# Minibinder design against a Bacteroidota/Chlorobiota SRPBCC domain protein

The starting design is a 77-residue minibinder whose two helices lie along a largely hydrophobic helical stretch of the target, with an acidic connecting loop beside a group of target lysines. The target is a ligand-binding SRPBCC domain-containing protein from the Bacteroidota/Chlorobiota group, or possibly one domain of it.

Target sequence: MRILIKTKVAQNYRKVFQGFDINLFMKLKPPLVGLKVKRFDGCAKGDVVQVEINILGFKQQWTSLITEQVQNDNEIYFIDEGTVLPKPLKYWKHKHIIEKSVDSSIIIDDITYKSGSIFMDFLLFPAFFMQFFYRKPVYKSYFNN

Starting design: SKALKKLSELVKFARKLKIIHAILFPAIVKQNKKWADDGDDDAEEDAKTIKKHGKQIAAFKRVLRALERLEERMKAQ

Predicted complex (target, then binder):
Amino acid sequence: MRILIKTKVAQNYRKVFQGFDINLFMKLKPPLVGLKVKRFDGCAKGDVVQVEINILGFKQQWTSLITEQVQNDNEIYFIDEGTVLPKPLKYWKHKHIIEKSVDSSIIIDDITYKSGSIFMDFLLFPAFFMQFFYRKPVYKSYFNN
Amino acid sequence: SKALKKLSELVKFARKLKIIHAILFPAIVKQNKKWADDGDDDAEEDAKTIKKHGKQIAAFKRVLRALERLEERMKAQ
Repeated sequence: MRILIKTKVAQNYRKVFQGFDINLFMKLKPPLVGLKVKRFDGCAKGDVVQVEINILGFKQQWTSLITEQVQNDNEIYFIDEGTVLPKPLKYWKHKHIIEKSVDSSIIIDDITYKSGSIFMDFLLFPAFFMQFFYRKPVYKSYFNN
Repeated sequence: SKALKKLSELVKFARKLKIIHAILFPAIVKQNKKWADDGDDDAEEDAKTIKKHGKQIAAFKRVLRALERLEERMKAQ
């Protein structure tokens, strides 16, 4: 199942990328989900991010590896891939793209996930969509000046 | 029965997702209306996406109700 969310922000794309730090990460916490950061290396290839999430009393572990980072004159992106995933997830790939635009940037959250069942993927989709949609007001608040 | 236990766990999980939908979706709709009133560049495209996901939440609710009815039938065996 794929989720694609685009957010336009009034900031240069290299400055937006510089703002992808632990402070922003904490502000991007999904609503209604408890988050405890166990490890946050950064967004470079080989970096690891580990969190404990609390979904209405259920605590689960989520570990991601940053498998790619690319910077060029048109965009900066990095890819996180789940290495330890909460039930019922079996696959998680999140491509974070920051595209250059004139005097602005477009932040793209491009997510592919699988639970091993198309039926379960369908059940999870609205919750994941809304939780990642909530990044939009955070990005706009953090980067629009 | 093992099948009933799995179904009951699924129903319980899906009910938690429904709670999340009930809280977040109205808030997303309200935020999008504010962005539209403010002339935000993303607001029109986001409204179309939100409408599409409203239909997906409605479909989710129909599926959850079907699962609940199946659970009731299996408990009555």

Binder helix 1 meets the target's loop residues Pro31, Leu32 and Leu56 and its helical surface from Leu124 to Lys140. Helix 2 runs back along the target from Lys136 to Phe119.

All structures and outcomes here are computed predictions, and real binding may differ. Each step makes one edit to the template, the best design so far, and is compared with it.

1. Ile28Val shortens a helix 1 side chain that rests against target Met130, Phe133 and Tyr134. The edit is predicted to weaken binding. Valine reaches the same three residues, but binder His21 and Ile57 lose touch with target Met130, so the missing carbon may loosen the packing around that methionine.

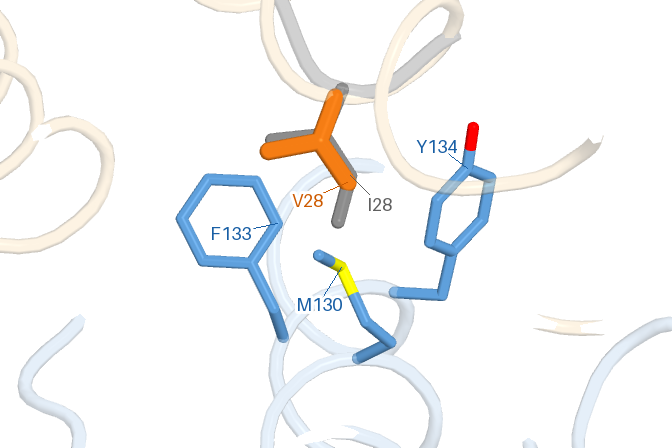
Ile28Val, with the old side chain in gray, the new one in orange and target Met130, Phe133 and Tyr134 in blue. These views use one predicted model apiece and draw its polar contacts as dashes; the text counts only contacts that most of the models share.

2. Leu10Arg puts a charge in helix 1 where leucine only grazes target Phe119, Met120 and Leu123. Predicted affinity falls sharply. Arginine lies against Met120, and the likely cost is a positive charge beside a greasy patch that offers it no partner.

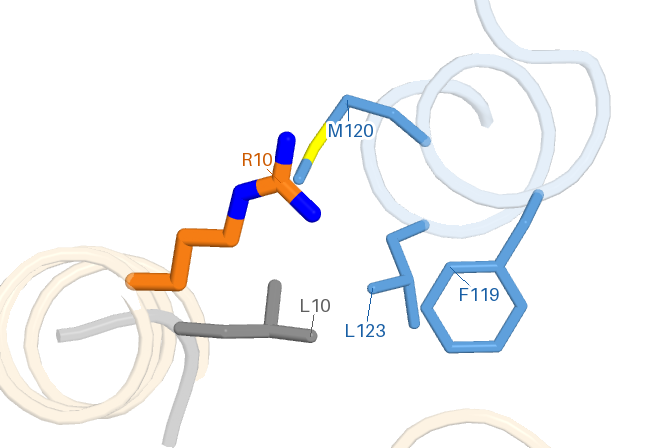
Leu10Arg beside target Phe119, Met120 and Leu123.

3. Phe13Ile replaces the helix 1 ring that sits on target Leu124. Predicted binding is greatly reduced. Isoleucine makes no lasting contact with the target, probably because the shorter, branched side chain cannot span the gap that the ring fills.

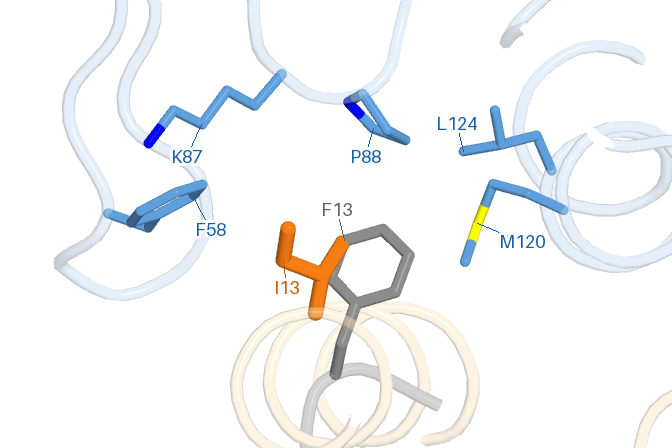
Phe13Ile with target Phe58, Pro88, Met120 and Leu124.

4. Leu24Gln brings an amide to a helix 1 position that touches target Pro31, Leu32, Met130 and Tyr134. Predicted binding is improved, and the edit enters the template. Glutamine keeps the Met130 contact and forms a hydrogen bond with the backbone of Pro31, which plausibly repays the lost hydrophobic packing. Other contacts shift too, with binder Leu10, Phe13 and Leu17 gaining target Met120, Phe58 and Ala127, respectively.

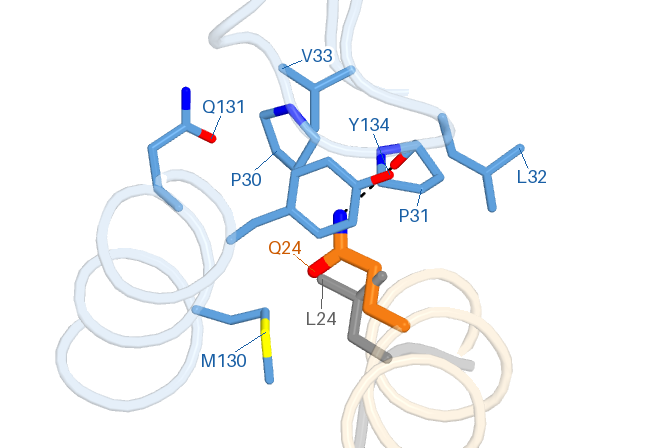
Leu24Gln among target Pro31, Leu32, Met130 and Tyr134.

5. Ile28Tyr enlarges the helix 1 isoleucine, which now contacts target Met130, Phe133 and Pro137. The edit is predicted to be damaging. Tyrosine keeps Met130 and reaches Tyr134 but gives up the other two. Taken with valine, this suggests a site fitted to the size and shape of isoleucine.

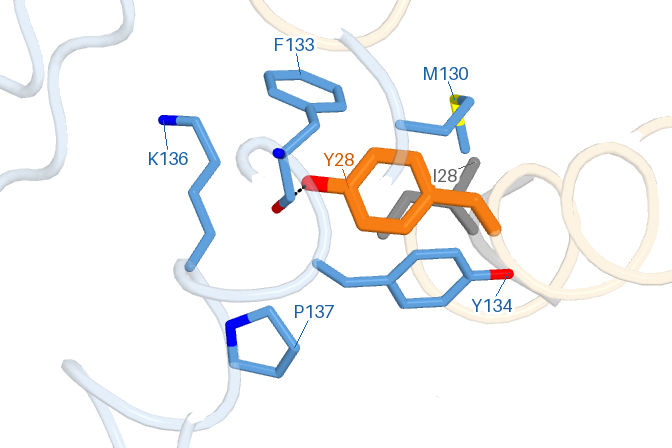
Ile28Tyr with target Met130, Phe133, Tyr134 and Pro137.

6. Ile23Phe places a ring where helix 1 leans on target Leu32. Predicted binding is essentially unchanged, so the template keeps isoleucine. Phenylalanine touches target Pro31 as well as Leu32, while binder Ile20 loses its Leu32 contact, and the two effects may cancel.

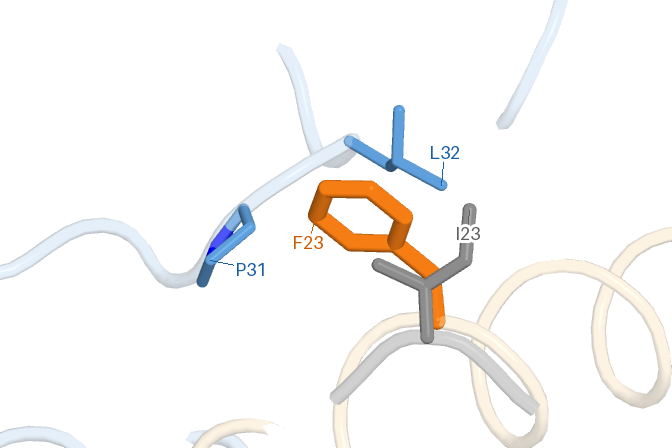
Ile23Phe next to target Pro31 and Leu32.

7. Asp46Asn removes the charge from a helix 2 residue that lies against target Phe133 and forms a salt bridge with target Lys136. This is predicted to weaken binding severely. Asparagine stays on Phe133 but no longer engages Lys136. Since the two side chains are nearly the same size, the lost charge pair is the likeliest cause.

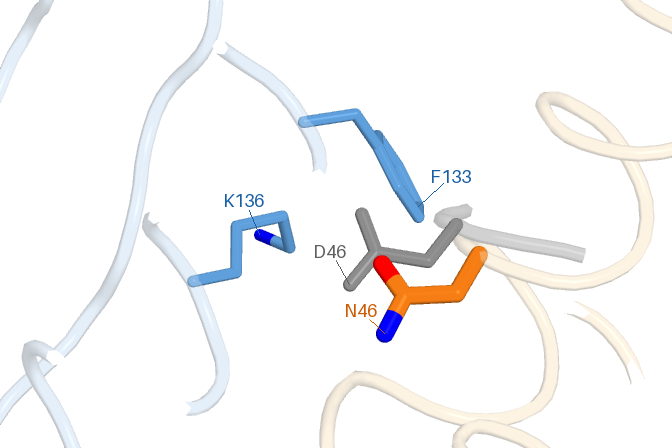
Asp46Asn with target Phe133 and Lys136.

8. His53Leu changes a helix 2 residue nestled among target Pro126, Phe129 and Met130. Predicted affinity rises, and Leu53 joins Gln24 in the template. Leucine has the same three neighbors, while binder His21 and Phe25 regain target Met130 and binder Ile57 regains target Pro126. A nonpolar side chain probably suits this hydrophobic site better than a polar imidazole.

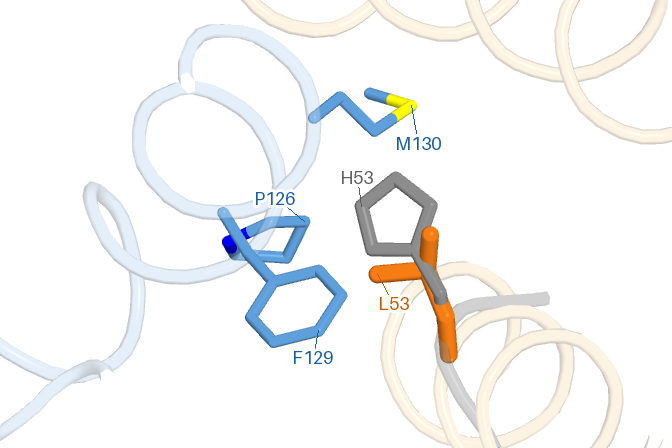
His53Leu among target Pro126, Phe129 and Met130.

9. Gln56Phe makes an aromatic residue of the helix 2 glutamine that touches target Phe125. The edit is predicted to be tolerated, without benefit, and is not kept. The ring spreads across target Phe122, Phe125 and Pro126, and the contacts do not explain why this wider coverage brings no gain.

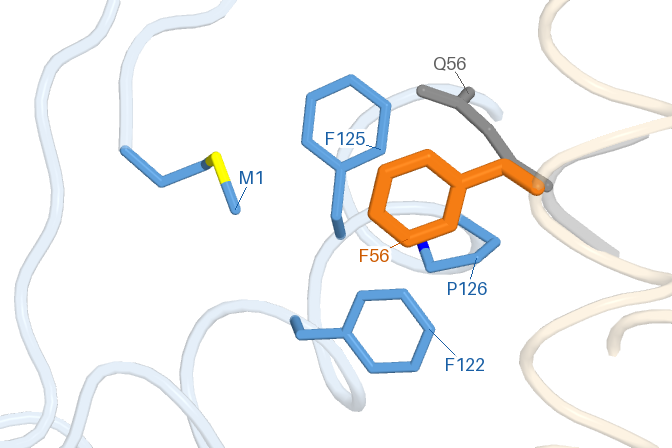
Gln56Phe beside target Phe122, Phe125 and Pro126.

10. Lys16Val trades a long, charged helix 1 side chain lying on target Leu56 for a short nonpolar one. Predicted affinity holds about level, and lysine stays. Valine also touches Leu56, which suggests that this contact needs only some hydrocarbon surface.

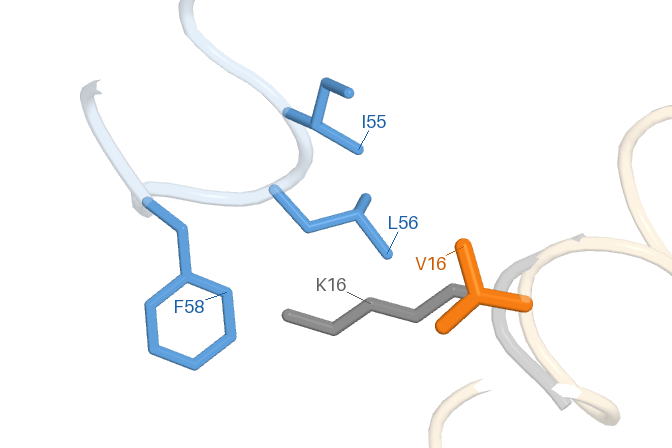
Lys16Val near target Ile55, Leu56 and Phe58.

11. Asp42Arg reverses a charge at the start of helix 2, where the template's aspartate only brushes target Lys6, Lys8, Lys136 and Lys140. Predicted binding is about the same, and the edit is set aside. Arginine rests on Lys6 and hydrogen-bonds to its backbone, but repulsion from nearby Lys136 may offset that gain.

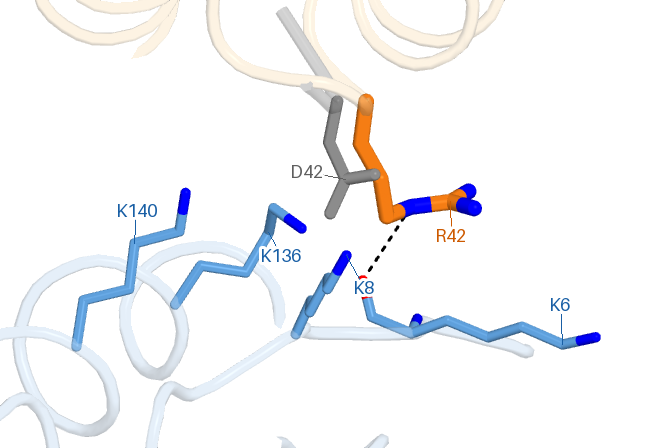
Asp42Arg among target Lys6, Lys8, Lys136 and Lys140.

12. Ile19Val trims a helix 1 residue in contact with target Leu56. The edit is predicted to be neutral, leaving the template as it is. Valine has no consistent target contact, so the original one probably contributes little.

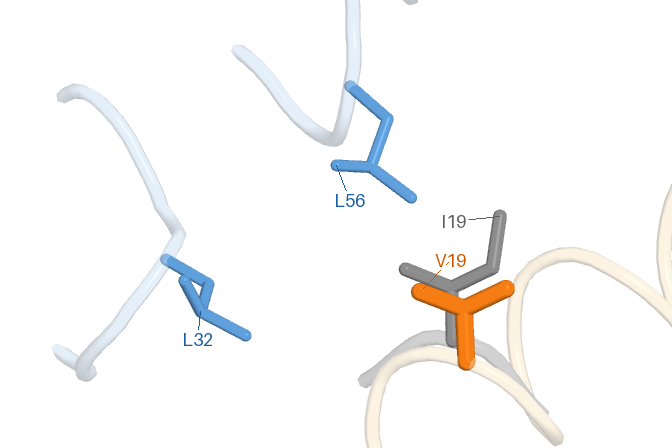
Ile19Val with target Leu32 and Leu56.

13. Ile19Lys swaps the same isoleucine on target Leu56 for a charged residue. Predicted affinity hardly moves, and isoleucine remains. Lysine merely skims target Leu32 and Leu56, consistent with a rim position where a charge can stay in water.

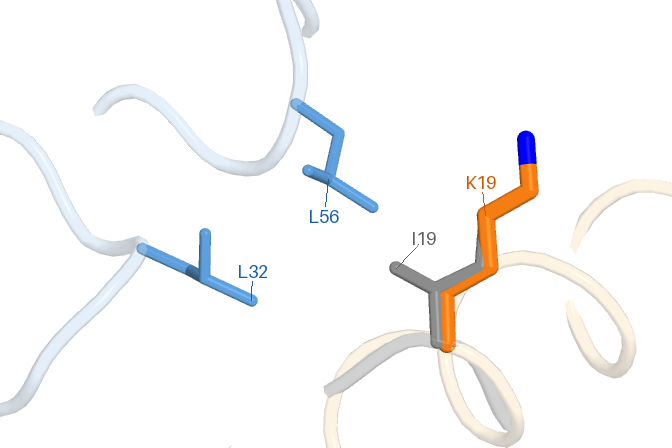
Ile19Lys with target Leu32 and Leu56.

14. Phe60Met exchanges the helix 2 ring on target Leu123 for a flexible chain. Predicted binding is reduced. Methionine touches both Leu123 and target Pro126, and helix 1 gains contacts too, so the contacts alone do not account for the result. A rigid, flat ring may simply pack better here.

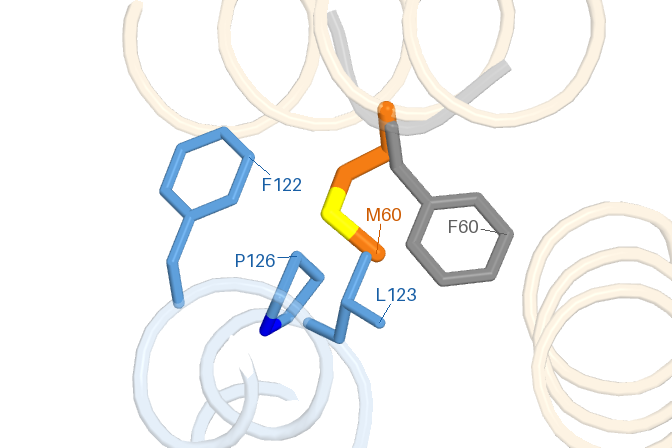
Phe60Met beside target Phe122, Leu123 and Pro126.

15. Asp40Ser neutralizes the binder loop residue that forms a salt bridge with target Lys140. Predicted binding is effectively unchanged, and the template retains aspartate. Serine makes a hydrogen bond to the same lysine, apparently an adequate substitute, although new packing by binder Phe13 and Leu17 may also compensate.

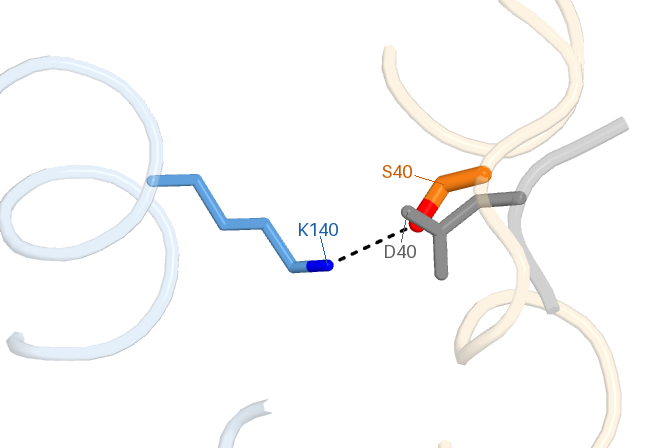
Asp40Ser next to target Lys140.

16. His21Gln alters a helix 1 residue that sits against target Pro126, Ala127 and Met130. Predicted affinity falls. Glutamine holds on to Met130 alone, suggesting that the compact ring covers this surface in a way a flexible amide cannot.

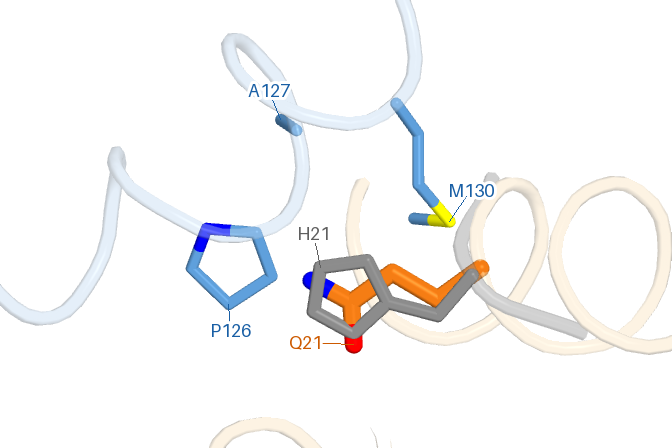
His21Gln with target Pro126, Ala127 and Met130.

17. Leu53Phe enlarges the helix 2 leucine seated among target Pro126, Phe129 and Met130. The edit is predicted to weaken binding. Phenylalanine touches all three, but binder Phe25 loses target Met130, and binder Ile57 loses both Pro126 and Met130. The larger ring probably crowds out neighbors that leucine accommodates.

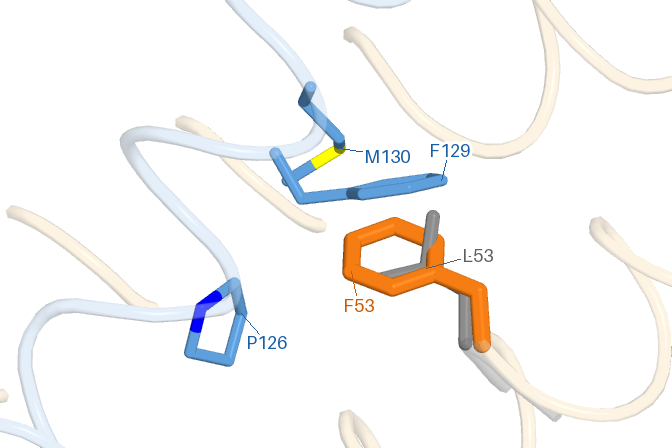
Leu53Phe among target Pro126, Phe129 and Met130.

18. Gln56Tyr sets a phenol ring at the helix 2 position beside target Phe125. Predicted binding is much as before, so glutamine stays. Like phenylalanine, tyrosine covers target Phe122, Phe125 and Pro126, which implies that extra aromatic contact is worth little here.

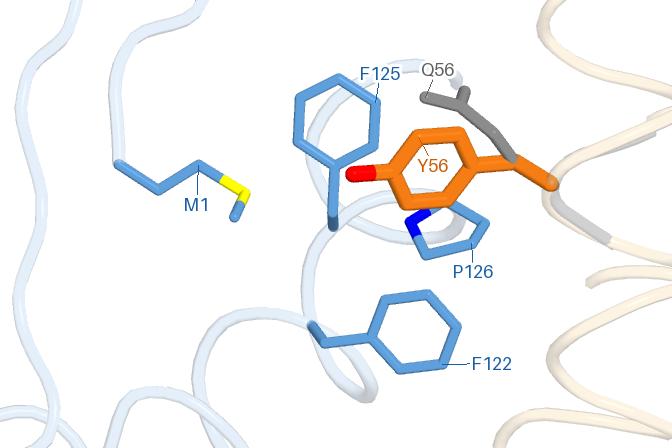
Gln56Tyr beside target Phe122, Phe125 and Pro126.

19. His21Tyr puts a larger ring where helix 1 meets target Pro126, Ala127 and Met130. The edit is predicted to be damaging. Tyrosine preserves those contacts and adds hydrogen bonds to the target backbone at Leu123 and Ala127, so the contacts offer no clear explanation. As with glutamine, the shape may fit less well than that of histidine.

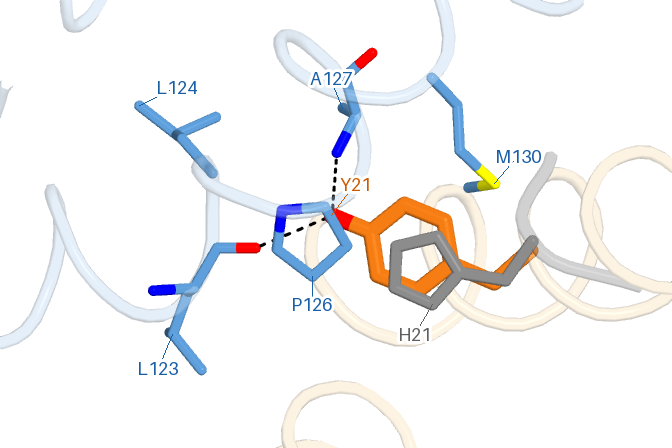
His21Tyr with target Leu123, Pro126, Ala127 and Met130.

The best design is the template from step 8, carrying Leu24Gln and His53Leu. Its predicted binding is greatly improved over the starting design, and its interface is modelled with confidence.

Final design: SKALKKLSELVKFARKLKIIHAIQFPAIVKQNKKWADDGDDDAEEDAKTIKKLGKQIAAFKRVLRALERLEERMKAQ

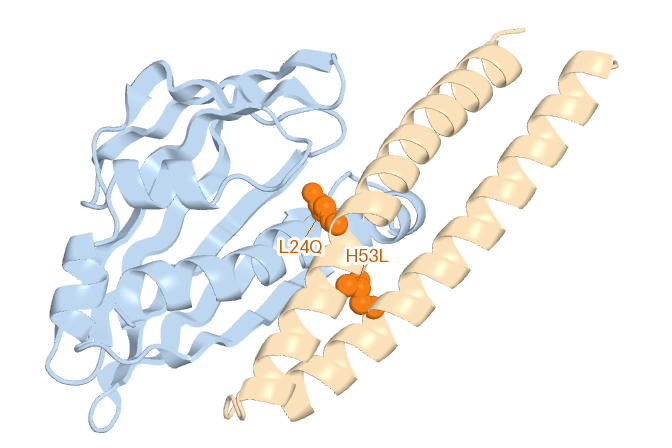
The final complex, with the target in pale blue, the binder in pale orange and the edited side chains Gln24 and Leu53 as orange spheres.

## What the target wants from a binder

The predictions favor closely fitted side chains around target Pro126, Phe129, Met130 and Phe133. On the binder, that means leucine at 53 over histidine or phenylalanine, isoleucine at 28 over valine or tyrosine, and histidine at 21 over glutamine or tyrosine. Toward target Leu123 and Leu124, they favor the aromatic rings of binder Phe60 and especially Phe13.

Two polar binder residues also carry the predicted interface: Gln24, hydrogen-bonded to the backbone of target Pro31, and Asp46, whose negative charge pairs with target Lys136. Binder positions 16, 19, 23, 40, 42 and 56 accept the alternatives tried with little predicted effect, even where contacts are added.

The predictions argue most strongly against neutralizing binder Asp46, removing the ring of binder Phe13, or placing arginine at binder position 10 beside the target's hydrophobic Phe119, Met120 and Leu123. They also disfavor extra bulk in the center of the interface, where fit appears to matter more than size.